# Side-chain requirements of a minibinder against a VOC domain-containing protein

The target was a VOC domain-containing protein.

Target sequence: MILSLNWITLRVRDLEASLNFYHGILGLPIERRFESRGKQIVMLGTAEQPKVELIQANDQAVKPECGVSIGFEVKSLDEAIEYLKSRGIPVLRGPVTPNPQLRFFYILDPDGFEVQLAEHS

Starting minibinder sequence: GLENATPKAQKKARAKQRKFALKPAEARRKGKKGKVKRLMREYERLERKFERDARRIKKAGGNIPKKVDRAARKFQRKLERVLKRN

A model of the two together, with the target as the first chain:
């Protein structure tokens, strides 16, 4: 059996803040927005890629876990860093260059989930 | 920079960086755009200072992890003061 990754689910404190981060700043397209069982849900991403699913956490503390990050590819790491700083998003860690073909850095989303931005050359 | 400190000092400094990184998002949610800009300027100043110190220590040689640990602790403590004020 060969599985394909469909999505990763983030339970978020403020759906509009998360949309501003993932869609407004990072540019992920909104694939679908709907309500299920009284919870607001947004699926972010392009048709052929795994999605980021945002679910409004109405009444529970959001606890971002250590050891997990969501990675995205960027065309220019330096431009991404400057763009994100201008939007009030500081670099959490990096840039790191583990080999000549890869650079990456990390930021935090509004709930403290780690996001990695990487450039391959 | 911080990669040249000991693992213990790296962990402490990164914990403060993590706490700081959430402050601009909190200020943005409250519509405090001026506070967002101020927080970003404060962080960049502290980060640049630390990176200059770390680069100087690496260039000078010697016991690099121990010397970078001192710079990392300064950076960590200054971040903590920013967190207390905001």

Nothing was measured experimentally; all structures and effects on binding were computational predictions.

## 1. Positions 40 and 44

The starting design, serving as the parent, received phenylalanine in place of Met40 and threonine in place of Glu44, both in helix 2. Met40 had rested against target Lys85 and the loop residues Gly88, Ile89 and Pro90, while Glu44 only grazed Lys85. Much weaker binding was computed for this mutant, and the parent was retained. No reliable bound arrangement emerged. A rigid ring may have fitted the loop poorly, but the two mutations could not be separated.

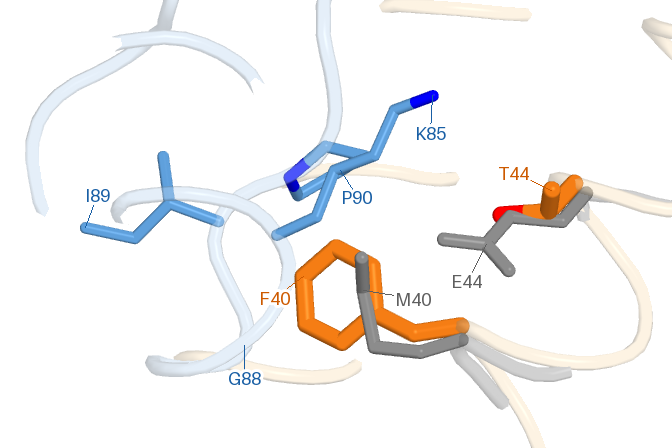
Phenylalanine in place of Met40 and threonine in place of Glu44, overlaid on the parent's pose, with old side chains gray, new ones orange, and target Lys85, Gly88, Ile89 and Pro90 blue. The close-ups each come from a single predicted structure, whose polar contacts are dashed; the description keeps to bonds found in a majority of the models.

## 2. Positions 21 and 40

Two changes were made to the binder: serine in place of Ala21, which touched target Leu108 from helix 1, and glutamate in place of the loop-facing Met40. The predicted outcome was a steep decline in binding, and neither was kept. The mutant could not be placed with confidence. Both mutations brought polar groups to largely nonpolar contacts, so either could have been responsible.

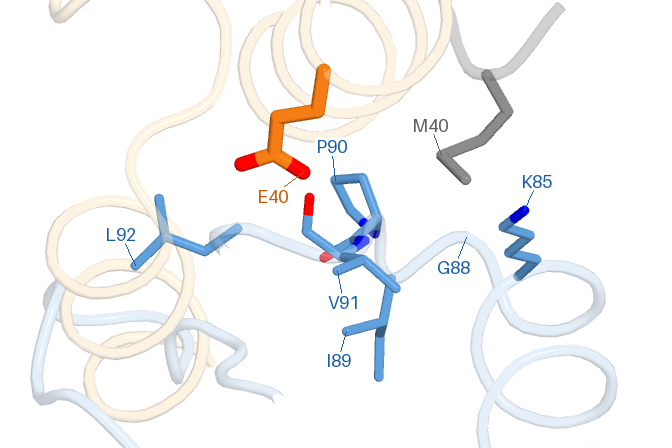
Glutamate in place of Met40, overlaid on the parent's pose near target Lys85 and Gly88 to Leu92.

## 3. Position 64

Binder Ile64, in helix 3, had no persistent contact with the target. With valine in place of Ile64, the binder showed a large loss in predicted affinity, and isoleucine stayed. The complex became uncertain, which interface contacts did not explain. The shorter side chain may have loosened the binder's own packing.

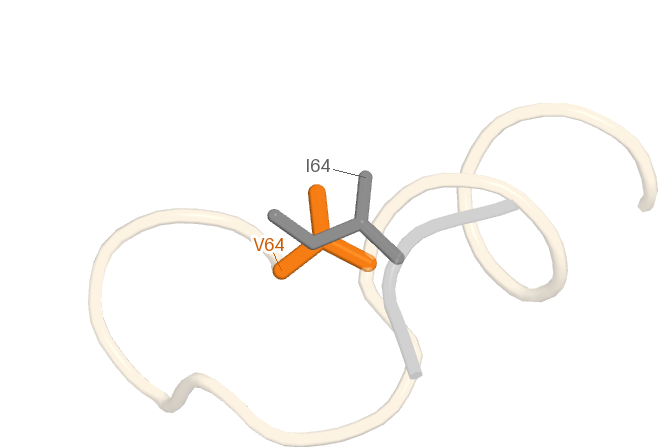
Valine in place of Ile64, overlaid on the parent's pose, with no target residue near enough to draw.

## 4. Position 40

Introducing aspartate in place of Met40, which lay against target Lys85 and Gly88 to Pro90, sharply lowered predicted affinity. The mutant had no dependable binding mode and was discarded. Despite the nearby target lysine, a short carboxylate probably could neither replace methionine's nonpolar contact nor repay the cost of shedding water.

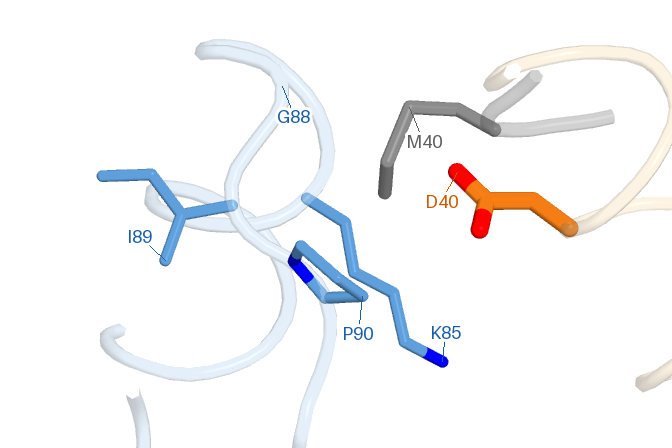
Aspartate in place of Met40, overlaid on the parent's pose beside target Lys85, Gly88, Ile89 and Pro90.

## 5. Position 40

This mutant carried isoleucine in place of Met40, opposite the same target patch of Lys85 and the adjoining loop. Far weaker binding was computed, so the parent stood. No trustworthy complex was obtained. Hydrophobicity alone appeared insufficient: isoleucine branches close to the backbone and lacks the reach and flexibility of methionine.

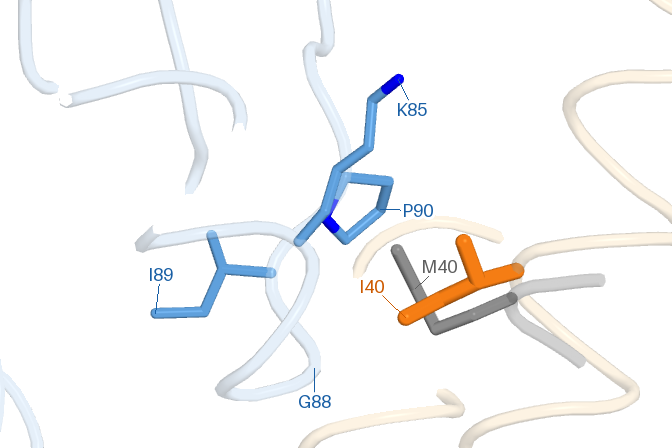
Isoleucine in place of Met40, with target Lys85, Gly88, Ile89 and Pro90.

## 6. Positions 4 and 28

The binder received glutamine in place of Asn4, a loop residue without steady target contact, and tryptophan in place of Arg28, which hydrogen-bonded from helix 1 to the backbone of target Arg87. The predicted outcome was an improvement, and this mutant became the parent.

Trp28 lay against target Arg87, while Gln4 remained disengaged. Binder Ala25 gained a backbone hydrogen bond with target Gly88, binder Arg29 reached target Asn20, and binder Ala21 moved from target Leu108 to Pro90. Some contacts lapsed, including that of binder Arg14 with target Arg93. The broad indole surface was the likelier source of the gain, although it was not introduced alone.

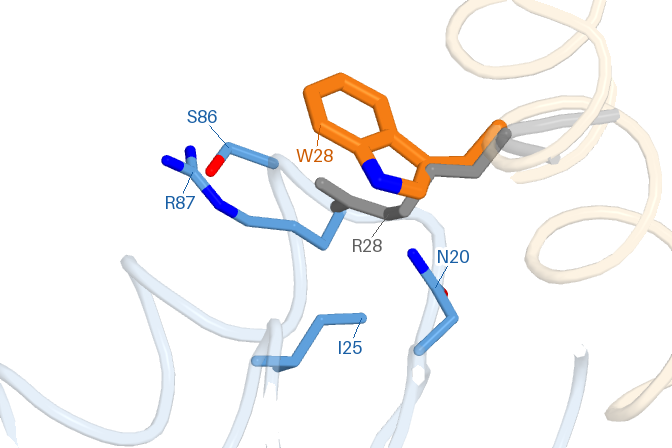
Tryptophan in place of Arg28, with the earlier binder overlaid on the new pose near target Asn20, Ile25, Ser86 and Arg87.

## 7. Positions 24 and 28

In the new parent, Pro24 and Trp28 of helix 1 touched target Gly88 and Arg87, respectively. With asparagine in place of Pro24 and glutamine in place of Trp28, the binder showed a loss in predicted affinity, and the pair was dropped. Each amide hydrogen-bonded to the backbone of its predecessor's partner, but the bond between binder Ala25 and target Gly88 disappeared. The new polar contacts may not have compensated for the lost packing.

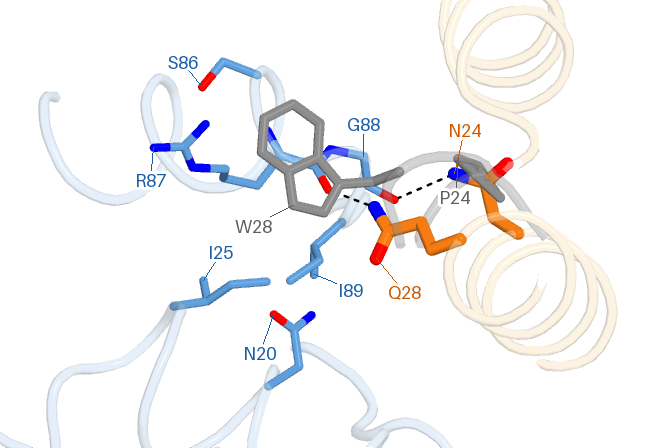
Asparagine in place of Pro24 and glutamine in place of Trp28, with target Asn20, Ile25 and Ser86 to Ile89.

## 8. Position 18

Binder Arg18, in helix 1, lay across target Leu92 and Leu108, hydrogen-bonded to the Gly112 backbone and formed a salt bridge with Glu114. Introducing histidine in place of Arg18 greatly lowered predicted affinity, and arginine was kept.

The binder shifted, with His18 meeting target Pro64, Cys66 and Glu114 while preserving the Gly112 bond. The salt bridge was gone, and binder Leu22 left target Leu108 and Pro110. Shorter and mostly uncharged, histidine probably could not secure this part of the helix as arginine had.

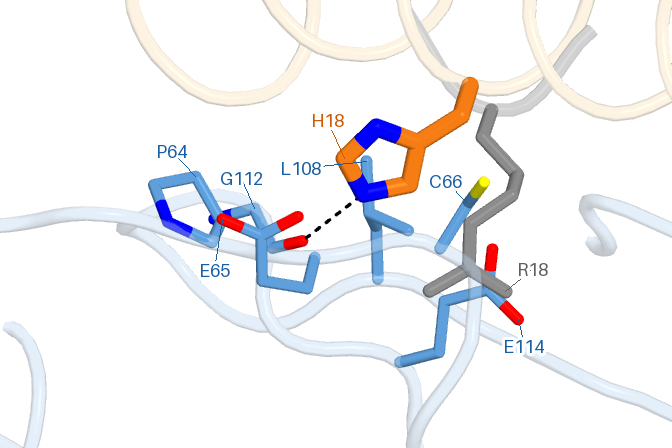
Histidine in place of Arg18, with the parent overlaid on the new pose near target Pro64, Cys66, Leu108, Gly112 and Glu114.

## 9. Positions 22 and 24

This mutant combined lysine in place of Leu22, which contacted target Leu108 and Pro110 from helix 1, with asparagine in place of Pro24, which touched target Gly88. Much weaker binding was computed, and the parent remained. Lys22 still met target Leu108, whereas Asn24 merely brushed Gly88 and Pro90. Binder Arg18 lost its hold on target Leu108 and Gly112. A charge on the nonpolar patch was a plausible cause, though asparagine could have contributed.

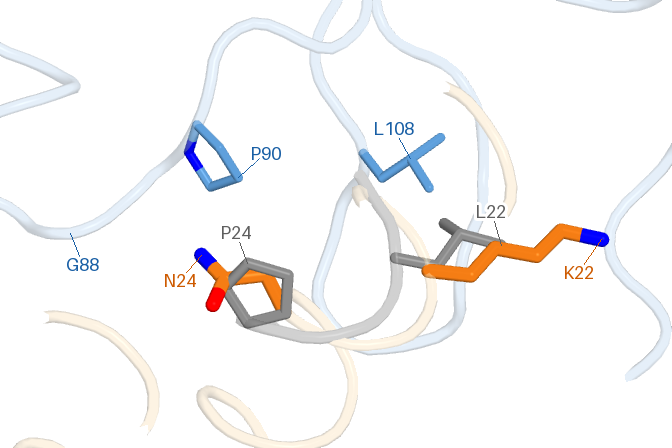
Lysine in place of Leu22 and asparagine in place of Pro24, with the parent overlaid on the new pose near target Gly88, Pro90 and Leu108.

## 10. Position 22

A single change was made opposite target Leu108 and Pro110: glutamate in place of Leu22. The predicted outcome was a severe decline, and the mutation was rejected. The binder's placement was unresolved. These two nonpolar target residues presumably offered a carboxylate nothing in exchange for its lost hydration.

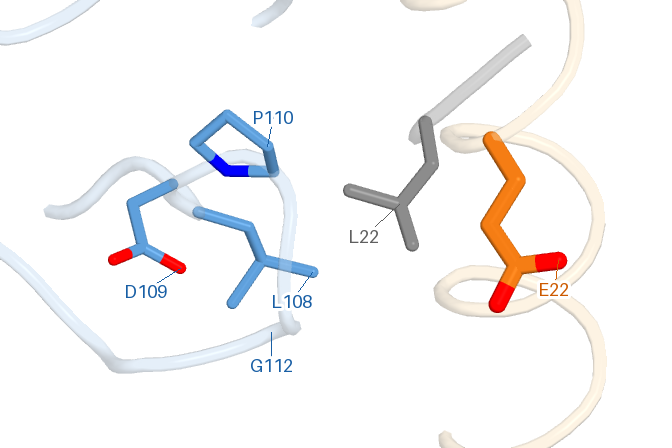
Glutamate in place of Leu22, overlaid on the parent's pose beside target Leu108, Asp109, Pro110 and Gly112.

## 11. Position 28

With only glutamine in place of Trp28, which had leaned on target Arg87, the binder showed a loss in predicted affinity relative to the parent. Tryptophan was retained.

Gln28 still touched target Arg87 and added a hydrogen bond to the Gly88 backbone, and binder Tyr43 bonded to the backbone of target Val91. However, binder Ala21 and Arg29 parted from target Pro90 and Asn20, respectively. This isolated mutation suggested that position 28 benefited more from a large aromatic surface than from hydrogen bonding.

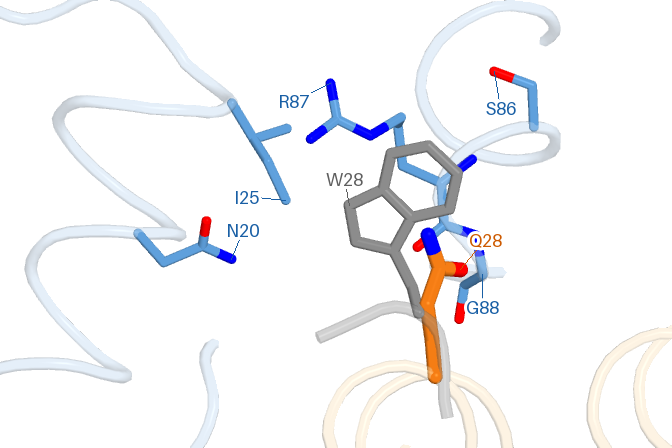
Glutamine in place of Trp28, with target Asn20, Ile25, Ser86, Arg87 and Gly88.

## 12. Position 40

In this parent, Met40 covered target Lys85, Gly88 and Pro90. Introducing arginine in place of Met40 strongly reduced predicted affinity, and the mutant, which had no convincing bound position, was set aside. Length and flexibility were apparently not enough when the side chain also brought a positive charge toward target Lys85.

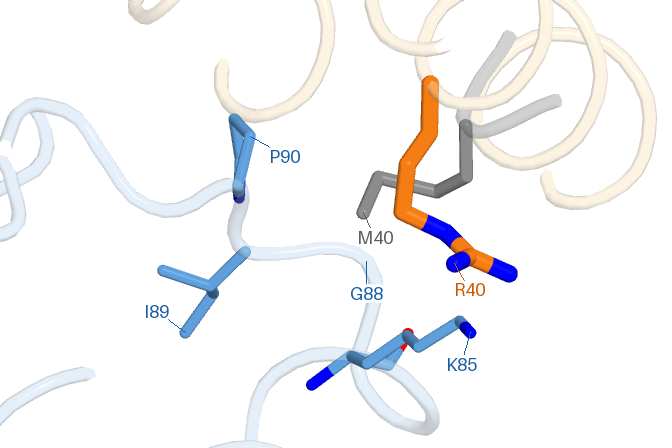
Arginine in place of Met40, with target Lys85, Gly88, Ile89 and Pro90.

## 13. Positions 21 and 43

Binder Ala21 and Tyr43 both contacted target Pro90, from helices 1 and 2. For glycine in place of Ala21 together with phenylalanine in place of Tyr43, far weaker binding was computed, and neither was adopted. The interface could not be modelled reliably. Glycine may have destabilized the helix while removing a packing methyl group, and phenylalanine lacked tyrosine's hydrogen-bonding hydroxyl. Their separate effects were unknown.

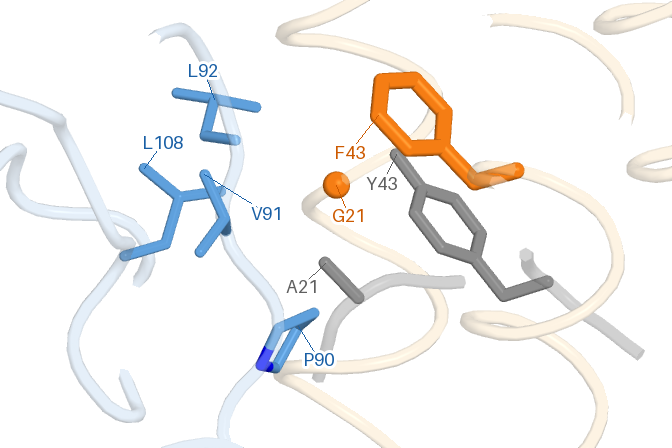
Glycine in place of Ala21 and phenylalanine in place of Tyr43, with target Pro90, Val91, Leu92 and Leu108.

## 14. Positions 28 and 40

The binder received glutamine in place of Trp28, which touched target Arg87, and lysine in place of Met40, which touched target Lys85, Gly88 and Pro90. The predicted outcome was a large decline, leaving the parent unchanged. No well-defined complex resulted. Because glutamine alone had cost less, lysine probably added to the damage, consistent with the other charged residues tried at position 40.

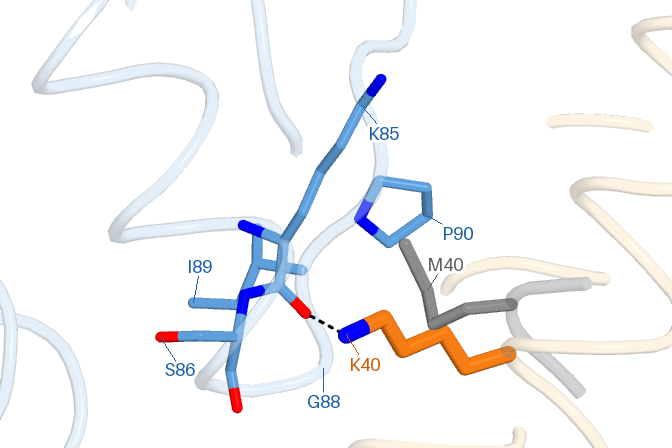
Lysine in place of Met40, with target Lys85, Ser86, Gly88, Ile89 and Pro90.

## 15. Position 22

With arginine in place of Leu22, the partner of target Leu108 and Pro110, the binder showed a large loss in predicted affinity. The mutant lacked a reliable orientation and was not pursued. Since both charges had now fared badly here, the likely requirement was a nonpolar side chain.

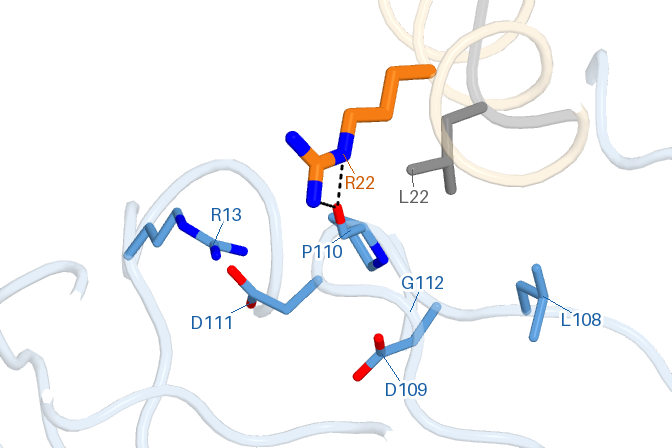
Arginine in place of Leu22, with target Arg13 and Leu108 to Gly112.

## 16. Position 44

In the parent, Glu44 of helix 2 lay against target Lys85 and formed a salt bridge with it. Introducing arginine in place of Glu44 lowered predicted affinity drastically, so glutamate stayed. New contacts could not be assigned, but reversing the charge presumably turned an attraction into a repulsion.

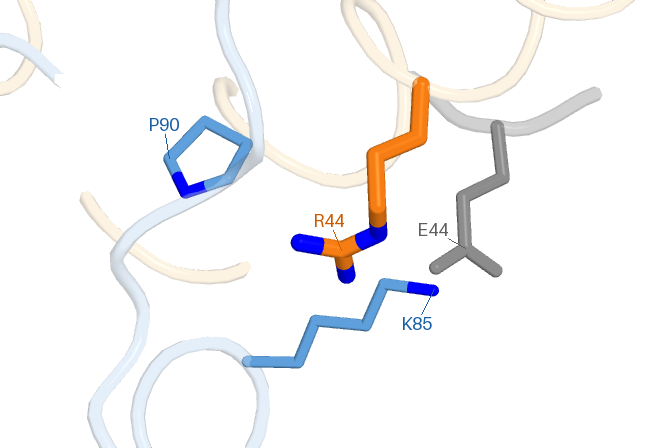
Arginine in place of Glu44, with target Lys85 and Pro90.

## 17. Position 25

This mutant had valine in place of Ala25, a helix 1 residue whose backbone hydrogen-bonded to that of target Gly88. Much weaker binding was computed, and alanine was kept. No credible binding mode remained. Where two backbones approached so closely, there was probably little room for a branched side chain, and valine also favors helices less than alanine does.

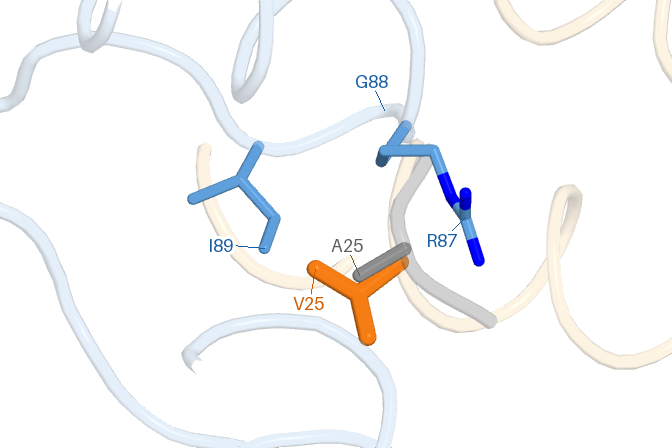
Valine in place of Ala25, with target Arg87, Gly88 and Ile89.

## 18. Position 24

One change was made to helix 1: methionine in place of Pro24, which rested on target Gly88. The predicted outcome was an improvement, and the mutant became the parent.

Met24 lay against target Pro90, and the binder shifted. Binder Ala21 returned from target Pro90 to Leu108, binder Ala25 reached target Pro110, and binder Trp28 met target Asn20, although binder Arg18 gave up target Leu108 and Gly112. Removing proline may have relaxed the helix, but the asparagine mutants, each with a second mutation, had shown no net benefit. Methionine's nonpolar reach may therefore also have mattered.

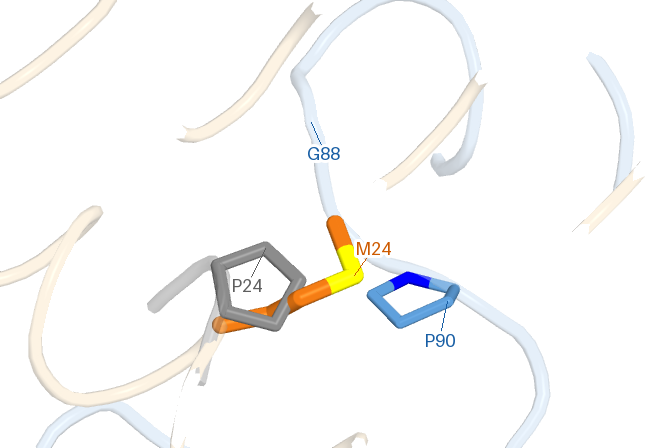
Methionine in place of Pro24, with the earlier binder overlaid on the new pose beside target Gly88 and Pro90.

## 19. Position 22

In the repositioned parent, Leu22 still touched target Leu108. With lysine in place of Leu22, the binder showed a large loss in predicted affinity, and leucine was retained. The bound geometry was uncertain. Tested alone, lysine behaved like glutamate and arginine, supporting the inference that this contact tolerated charge poorly.

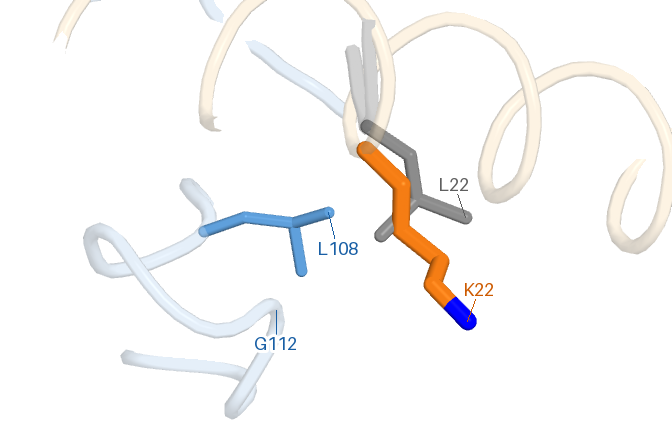
Lysine in place of Leu22, with target Leu108 and Gly112.

## The resulting design and the target's preferences

The best design was mutant 18, with glutamine in place of Asn4, methionine in place of Pro24 and tryptophan in place of Arg28. It was predicted to bind far better than the starting design, through a confidently modelled interface.

Final sequence: GLEQATPKAQKKARAKQRKFALKMAEAWRKGKKGKVKRLMREYERLERKFERDARRIKKAGGNIPKKVDRAARKFQRKLERVLKRN

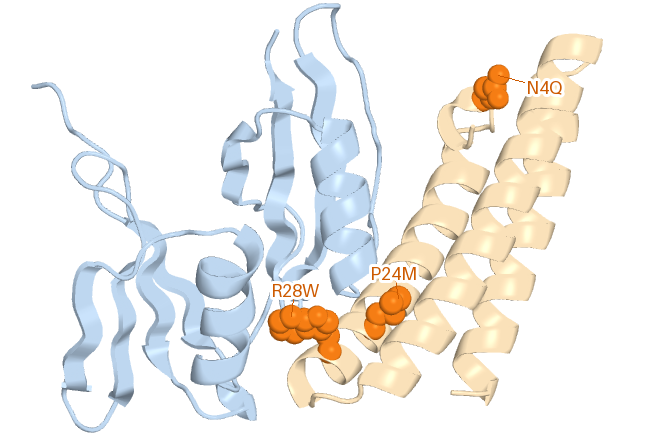
The final complex, with the target pale blue, the binder pale orange and side chains differing from the start as orange spheres.

The predictions favored a nonpolar center on binder helices 1 and 2, laid over the target's Gly88 to Pro90 loop and its Leu108 and Pro110. Leucine was preferred at binder position 22 and flexible methionine at 24 and 40. Small alanines fitted the close approaches at 21 and 25, although only the latter was tested alone. Position 28 favored a large aromatic group: in the final complex, Trp28 contacted target Asn20, Phe21, Ile25, Gly88, Ile89 and Pro110 and hydrogen-bonded to the Arg87 backbone.

Around this center, the predictions favored complementary charges, pairing binder Arg18 with target Glu114 and binder Glu44 with target Lys85. Binder Arg29 also paired with target Asp111 but was never mutated.

The binder changes to avoid, on these predictions, were charge of either sign at 22 or 40, branching near the backbone at 25 or 40, glutamine at 28, histidine at 18 and charge reversal at 44. Shortening binder Ile64 was also disfavored, so a position outside the interface could not be assumed free to change.